Interviewer: A tryptophan stands out on one helix of our target, the Listeria arsenical resistance operon repressor ArsD.

The target sequence is: MKKISYYYSSENESEINLEIWKSLQSHNEAARKLHFDWTGIVYEIQLKEVGKVDLPELVKVLLDKKGMKALPILVVNEEVYKYGEFSVAYAVEELLDVGVSIQIEE

The starting minibinder, 85 residues long, is: NLRPISKEDYENFIKTIEELIEKVEKDEATEEDERLIPEIYKEGLEKILGVSDPLRIYPKPKNKEMKLKFLRAFKKEVEEAWDSQ

Here is the predicted structure of the unmutated complex.
């Protein structure tokens, strides 16, 4: 099981990044079963907007050290996986053995 | 009648997957053949499984074993979805 939490600020977050996470959250039962059948990966995705949710200690510590530049913070199984400047698409590809097709528009 | 594709189109789709499995098993699949994997996935999800992926998350198997696992699992899911109608 990969428990994935993405902590972000709505003021600075890319619409494309949020669409990637929302696409994964919206996968129906058949799509998730298919993904598990060939990868063996079970996952949960949670989108966490800073200022609207309680923050776990590891996120608070990082924000205290780095300020808002630490965002976005990607937490996997209660450990910080990546933070600040990173590709959400590449992180998803690495974590879930998938490809992400990014379009400029639509 | 109620489906986006005909029985004939479904049968041709399954045959395409089976042919790709055979090519991958025999190490005869070209890069062009393998570039079909994400396209076949998208088509099967949309037309048979009734799923639209707004951000185009697709399988990216990294080796022969994973390619075969995906293609076999996908064929099974497509067949099950078709048979449950």
């Amino acid at each position: 099981m990969k428990k994935i939490s993405y902590y972000y600020s709505s003021e600075n977050e890319s619409e494309i990044n949020l669409e990637i996470w929302k696409s994964l959250q919206s996968h129906n039962e058949a799509a998730r079963k298919l993904h598990f059948d060939w990868t063996g990966i079970v996952y949960e995705i949670q989108l966490k907007e800073v200022g609207k949710v309680d923050l776990p200690e590891l996120v608070k510590v990082l924000l205290d050290k780095k300020g808002m530049k630490a965002l976005p913070i990607l937490v996997v199984n209660e450990e910080v996986y990546k933070y600040g400047e990173f590709s959400v698409a590449y992180a998803v590809e690495e974590l879930l053995d998938v490809g992400v097709s990014i379009q400029i528009e639509e | 009648n109620l489906r986006p594709i005909s029985k004939e189109d479904y049968e041709n789709f399954i045959k395409t997957i089976e042919e790709l499995i055979e090519k991958v098993e025999k190490d005869e699949a070209t890069e062009e053949d393998e570039r079909l994997i994400p396209e076949i996935y998208k088509e099967g999800l949309e037309k048979i499984l009734g799923v639209s992926d707004p951000l185009r998350i697709y399988p990216k198997p990294k080796n022969k074993e994973m390619k075969l696992k995906f293609l076999r699992a996908f064929k099974k899911e497509v067949e099950e979805a078709w048979d449950s109608q």

How do they meet?

Designer: Every structure and binding effect here is predicted, not measured. That tryptophan, target W38, is surrounded by binder P59, P61, M66, K69 and F70. Binder helices 2 and 3 cover target L34, while the loop between them forms backbone hydrogen bonds with target G99 and S101.

Interviewer: Each candidate mutates the best design so far. What about I57->H + P61->M? I57 rests against target L24, H27, V98 and V100, and P61 against target W38.

Designer: It is predicted to bind far worse, with no reliable pose. Polar histidine may suit that largely hydrophobic patch poorly, though losing the rigid proline could also matter.

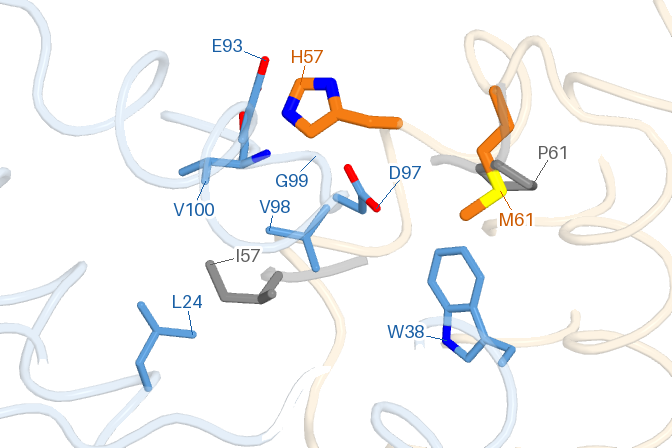
I57->H + P61->M is laid onto the earlier pose near target L24, W38 and V98, with old side chains gray, new ones orange and target residues blue. Dashes in these pictures mark polar contacts in a single prediction; only those that persist from model to model count as bonds in the text.

Interviewer: And I57->K + F70->V? Here that isoleucine changes along with F70, which touches target L34 and W38.

Designer: This comes out far behind in the prediction, and its placement is uncertain. Burying a charge and shrinking a hydrophobic side chain could both be costly.

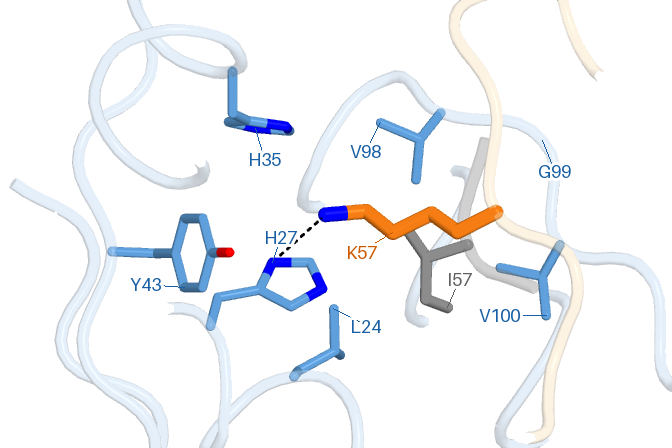
I57->K is shown near target L24, H27, V98 and V100.

Interviewer: What of V51->T + P59->M? V51 grazes target N28, and P59 lies against target W38.

Designer: The pair is predicted to impair binding. No dependable pose emerges, but proline may help shape the loop beside the tryptophan.

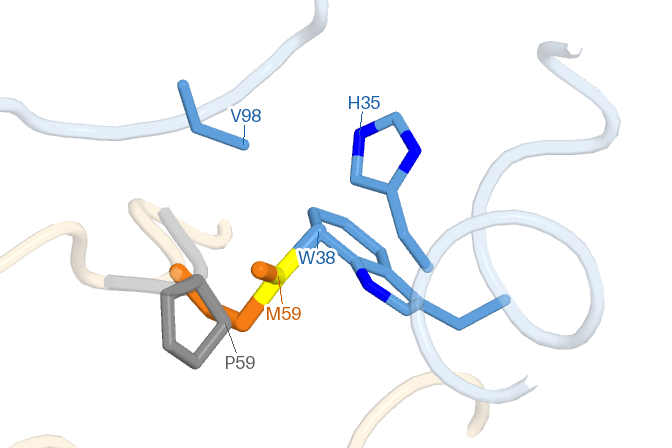
P59->M is shown near target H35, W38 and V98.

Interviewer: How about E31->K + D53->A, where neither original residue steadily touches the target?

Designer: It comes out far ahead in the prediction, and both mutations are kept. Neither new residue makes steady contact either. Binder R56 gains a hydrogen bond to the target S101 backbone, while binder K60 loses its salt bridge to target E93. Those changes hardly explain the gain; perhaps removing two negative charges eases repulsion from this acidic target.

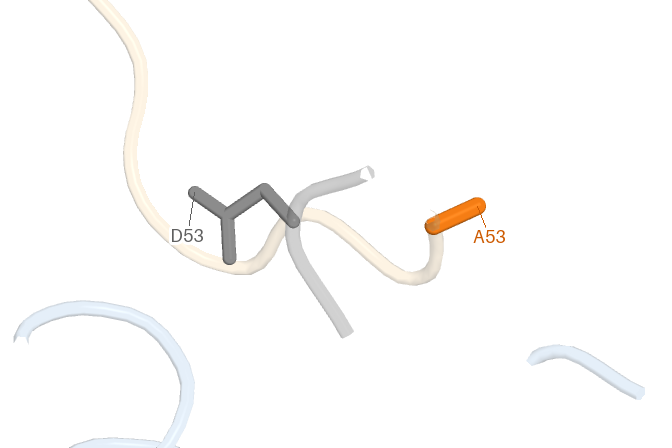
D53->A is shown with the old binder laid onto the new pose and no target residue close enough to draw.

Interviewer: Then R56->M + K60->R? R56 now forms a salt bridge with target E19, touches I20 and hydrogen-bonds to S23, S101 and Q103. K60 touches target G99.

Designer: Predicted binding is much worse. M56 keeps the packing and a backbone bond to target S101 but loses the other polar contacts. R60 gains a salt bridge to target E93, apparently too little to compensate.

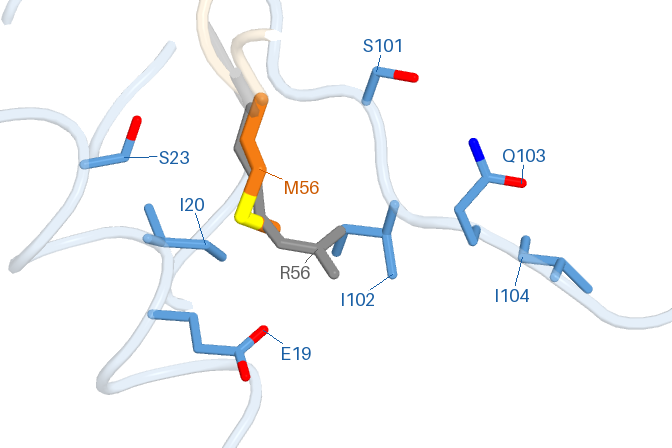
R56->M is shown near target E19, I20 and S101.

Interviewer: What about P61->V + E77->G? P61 meets target W38, while E77 pairs with the charge of target K33 and leans on L34.

Designer: This falls far behind in the prediction. V61 has no steady contact, and G77 only brushes target L34. The lost packing and salt bridge probably hurt, and glycine may loosen helix 3.

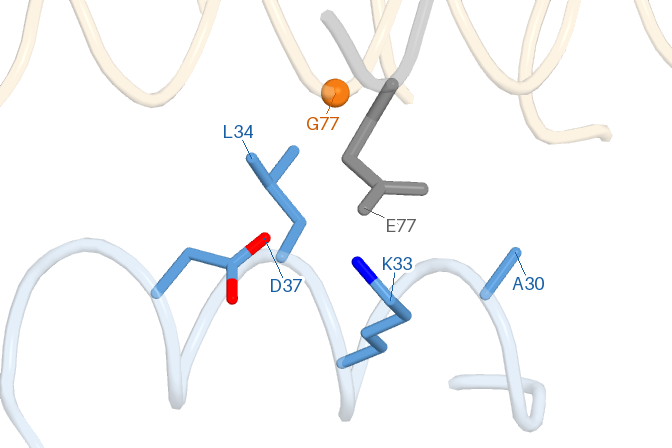
E77->G is shown near target K33, L34 and D37.

Interviewer: And P54->I + R56->Y? P54 lightly touches target S23, and R56 has its network around target E19 and S101.

Designer: The candidate is predicted to bind far worse and has no trustworthy pose. The loop may not accommodate the branched and aromatic replacements.

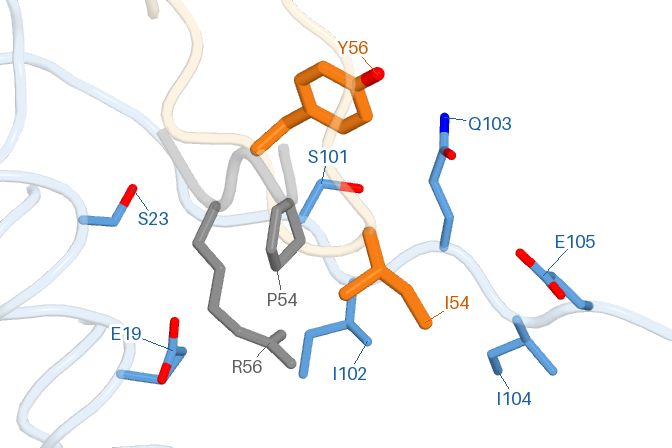
P54->I + R56->Y is shown near target E19, S23 and S101.

Interviewer: How does R56->Q + F70->I fare, changing the partners of target E19 and W38?

Designer: It lands far behind in the prediction, without a clear placement. Glutamine cannot form a salt bridge, and isoleucine branches close to the backbone, so either could contribute.

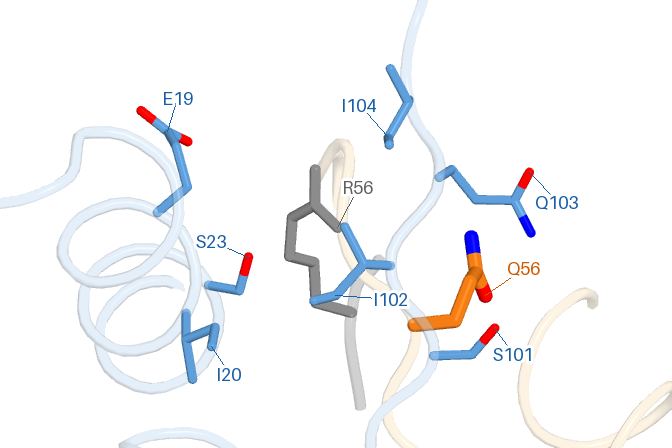
R56->Q is shown near target E19, S23 and S101.

Interviewer: And R56->L + P59->T, replacing that same arginine and a proline against target W38?

Designer: Together they are predicted to impair binding greatly, leaving the pose unresolved. Both candidates lacking P59 fall behind, which suggests it matters, though neither isolates it.

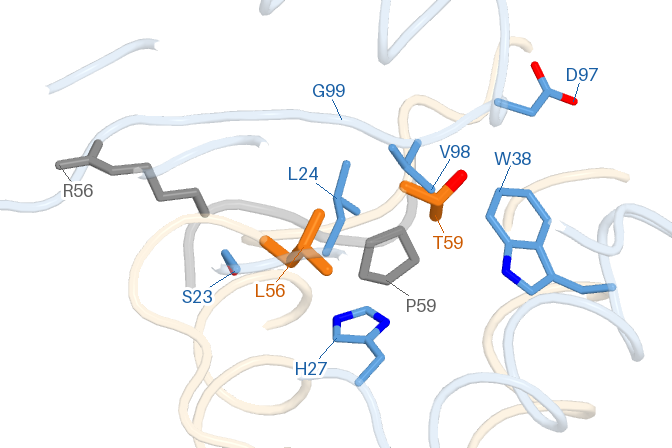
R56->L + P59->T is shown near target S23, W38 and V98.

Interviewer: What about P61->W + F74->Y? The originals contact target W38 and L34, respectively.

Designer: Binding is predicted to be far worse, with no reliable arrangement. Tryptophan could crowd the loop, and tyrosine's hydroxyl may sit poorly against leucine.

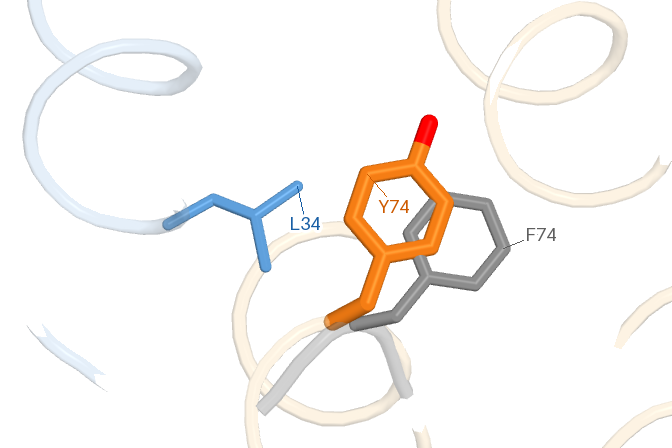
F74->Y is laid onto the earlier pose beside target L34.

Interviewer: Then Y58->F + F70->Q? Y58 lies along target G99, V100 and S101, and F70 against target L34 and W38.

Designer: It comes out far behind in the prediction, and its contacts are uncertain. Polar glutamine on a hydrophobic surface is a plausible cause, but the missing tyrosine hydroxyl could count too.

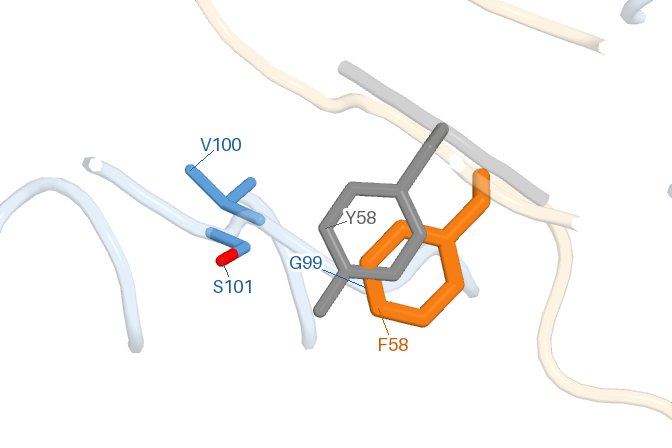
Y58->F is shown beside target G99, V100 and S101.

Interviewer: How about L49->H + A73->L? The L49 backbone hydrogen-bonds to target N28, and A73 touches target D37.

Designer: This is predicted to bind much worse, with no settled pose. Position 73 may lack room for leucine, or position 49 may need a nonpolar side chain.

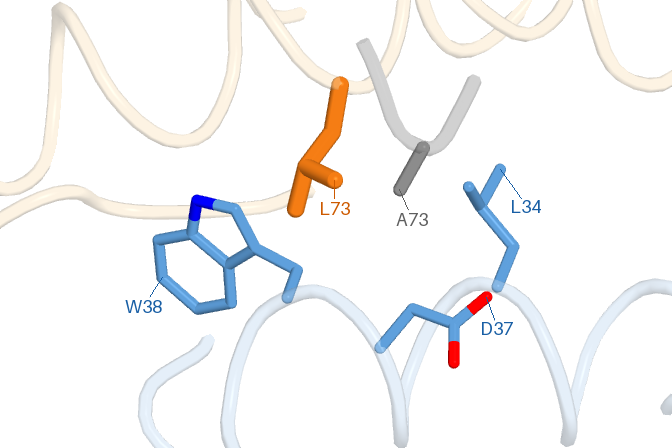
A73->L is shown near target L34, D37 and W38.

Interviewer: And R56->D + F74->L? R56 has its salt bridge to target E19, and F74 rests on target L34.

Designer: The pair is predicted to improve binding and is carried forward. D56 keeps the backbone bond to target S101 and touches I102. L74 still meets target L34, and binder L45 gains contact with target A31. So arginine is dispensable here, and the earlier replacements may have suffered from their companion mutations. The smaller L74 might let the helices settle closer, but neither mutation can be credited alone.

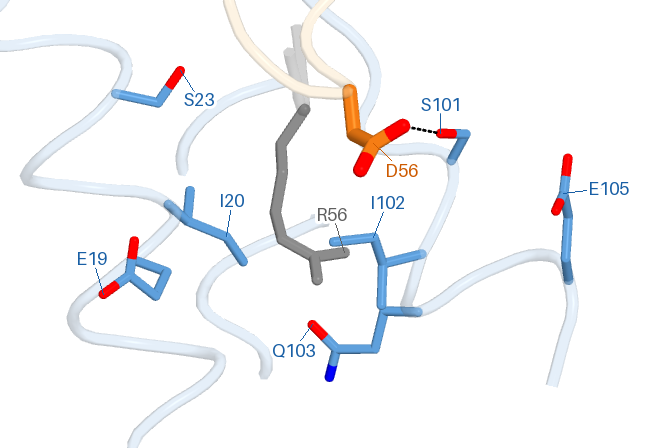
R56->D is shown near target E19, S101 and I102.

Interviewer: What of G44->V + F70->L? G44 has no steady contact, and F70 now touches only target W38.

Designer: It comes out ahead in the prediction and becomes the best design so far. V44 grazes target L34, and L70 stays on target W38. The pose shifts, bringing binder K31 and R35 onto target I104 and binder P38 onto target I102. Valine may steady helix 2 better than glycine, and leucine may fit position 70 better than valine, isoleucine or glutamine, though the effects cannot be separated.

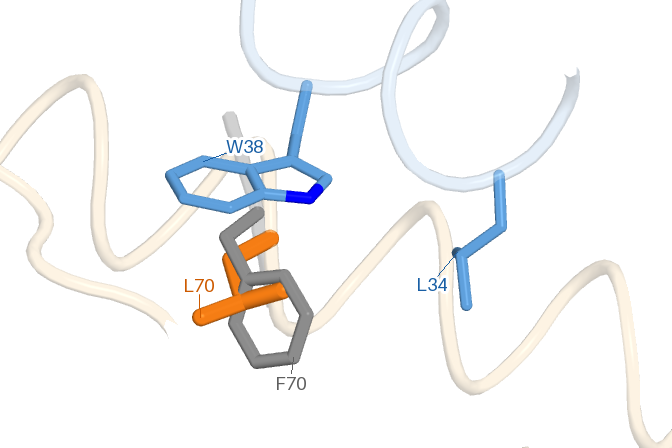
F70->L is shown near target L34 and W38.

Interviewer: Then L49->W + P54->G? L49 now nestles against target A30, A31 and L34, and P54 against target E19 and S23.

Designer: These are predicted to impair binding severely. W49 touches only target A30, G54 has no steady contact, and helix 2 loses its hold on target I102 and I104. An oversized ring or a floppier loop could be responsible.

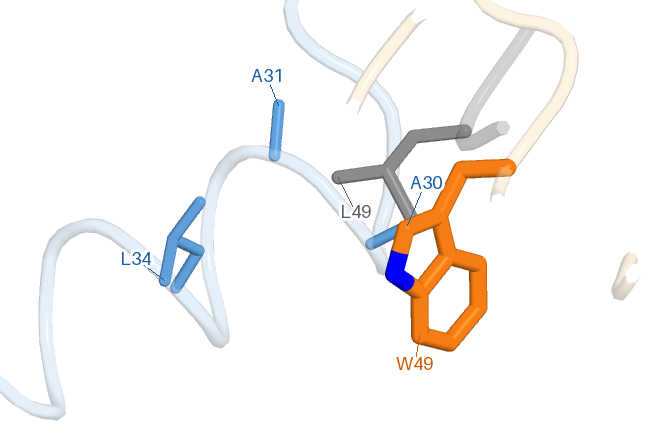
L49->W is shown near target A30, A31 and L34.

Interviewer: How about K60->Y + A73->N? K60 reaches target E93, D97, V98, G99 and S101, while A73 skims target L34, D37 and W38.

Designer: The prediction puts it far behind. Y60 keeps a backbone bond to target D97 but loses the hydrogen bonds to S101, and N73 presses on target D37. Helix 2 again loses those contacts with target I102 and I104, perhaps because the added bulk displaces the binder.

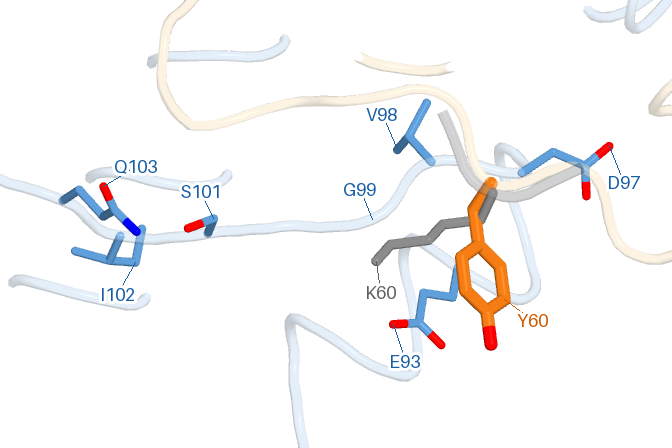
K60->Y is shown near target E93, D97 and S101.

Interviewer: And P38->A + K69->R? Binder P38 touches target I102, and K69 touches target W38.

Designer: It comes out about level in the prediction, so neither mutation is kept. Both contacts persist, and R69 adds a hydrogen bond to the target W38 backbone, possibly offset by lost packing on target I104.

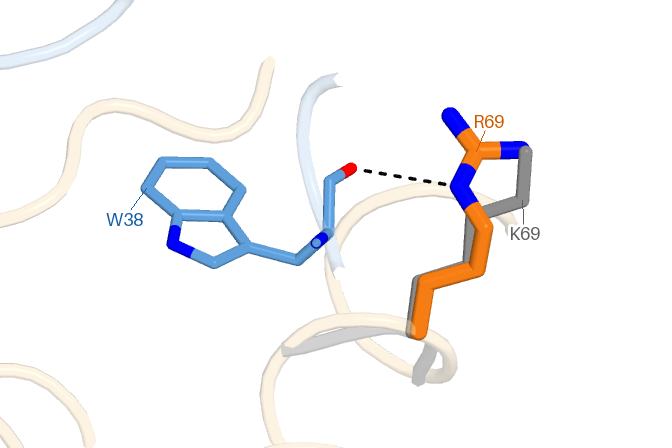
K69->R is shown beside target W38.

Interviewer: Which design is best overall?

Designer: The one carrying E31->K + G44->V + D53->A + R56->D + F70->L + F74->L, which has a confidently modelled interface and is predicted to bind far better than the start.

Its sequence is: NLRPISKEDYENFIKTIEELIEKVEKDEATKEDERLIPEIYKEVLEKILGVSAPLDIYPKPKNKEMKLKLLRALKKEVEEAWDSQ

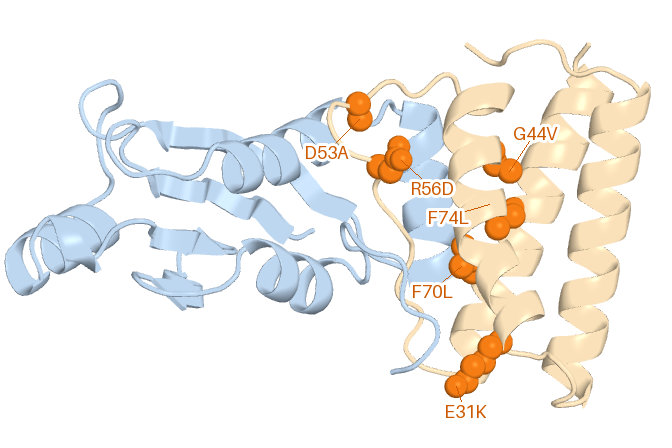
The final complex shows the target in pale blue, the binder in pale orange and side chains differing from the start as orange spheres.

Interviewer: What does this target want from a binder?

Designer: The predictions favor hydrophobic cover of target W38 and L34, supplied by binder Y41, P59, P61, M66 and leucines at 49, 70 and 74. In the loop, they favor nonpolar I57 against target L24 and V98, the Y58 backbone paired with target G99, and slender K60 reaching toward target S101. Acidic binder E77 and E80 complement target K33, while removing the acids at binder 31 and 53 is favored jointly.

Because the mutations came in pairs, the cautions are inferences. Avoid polar side chains at binder 57 and 70, extra bulk at 49, 60 and 73, glycine at 77, and replacement of the loop prolines.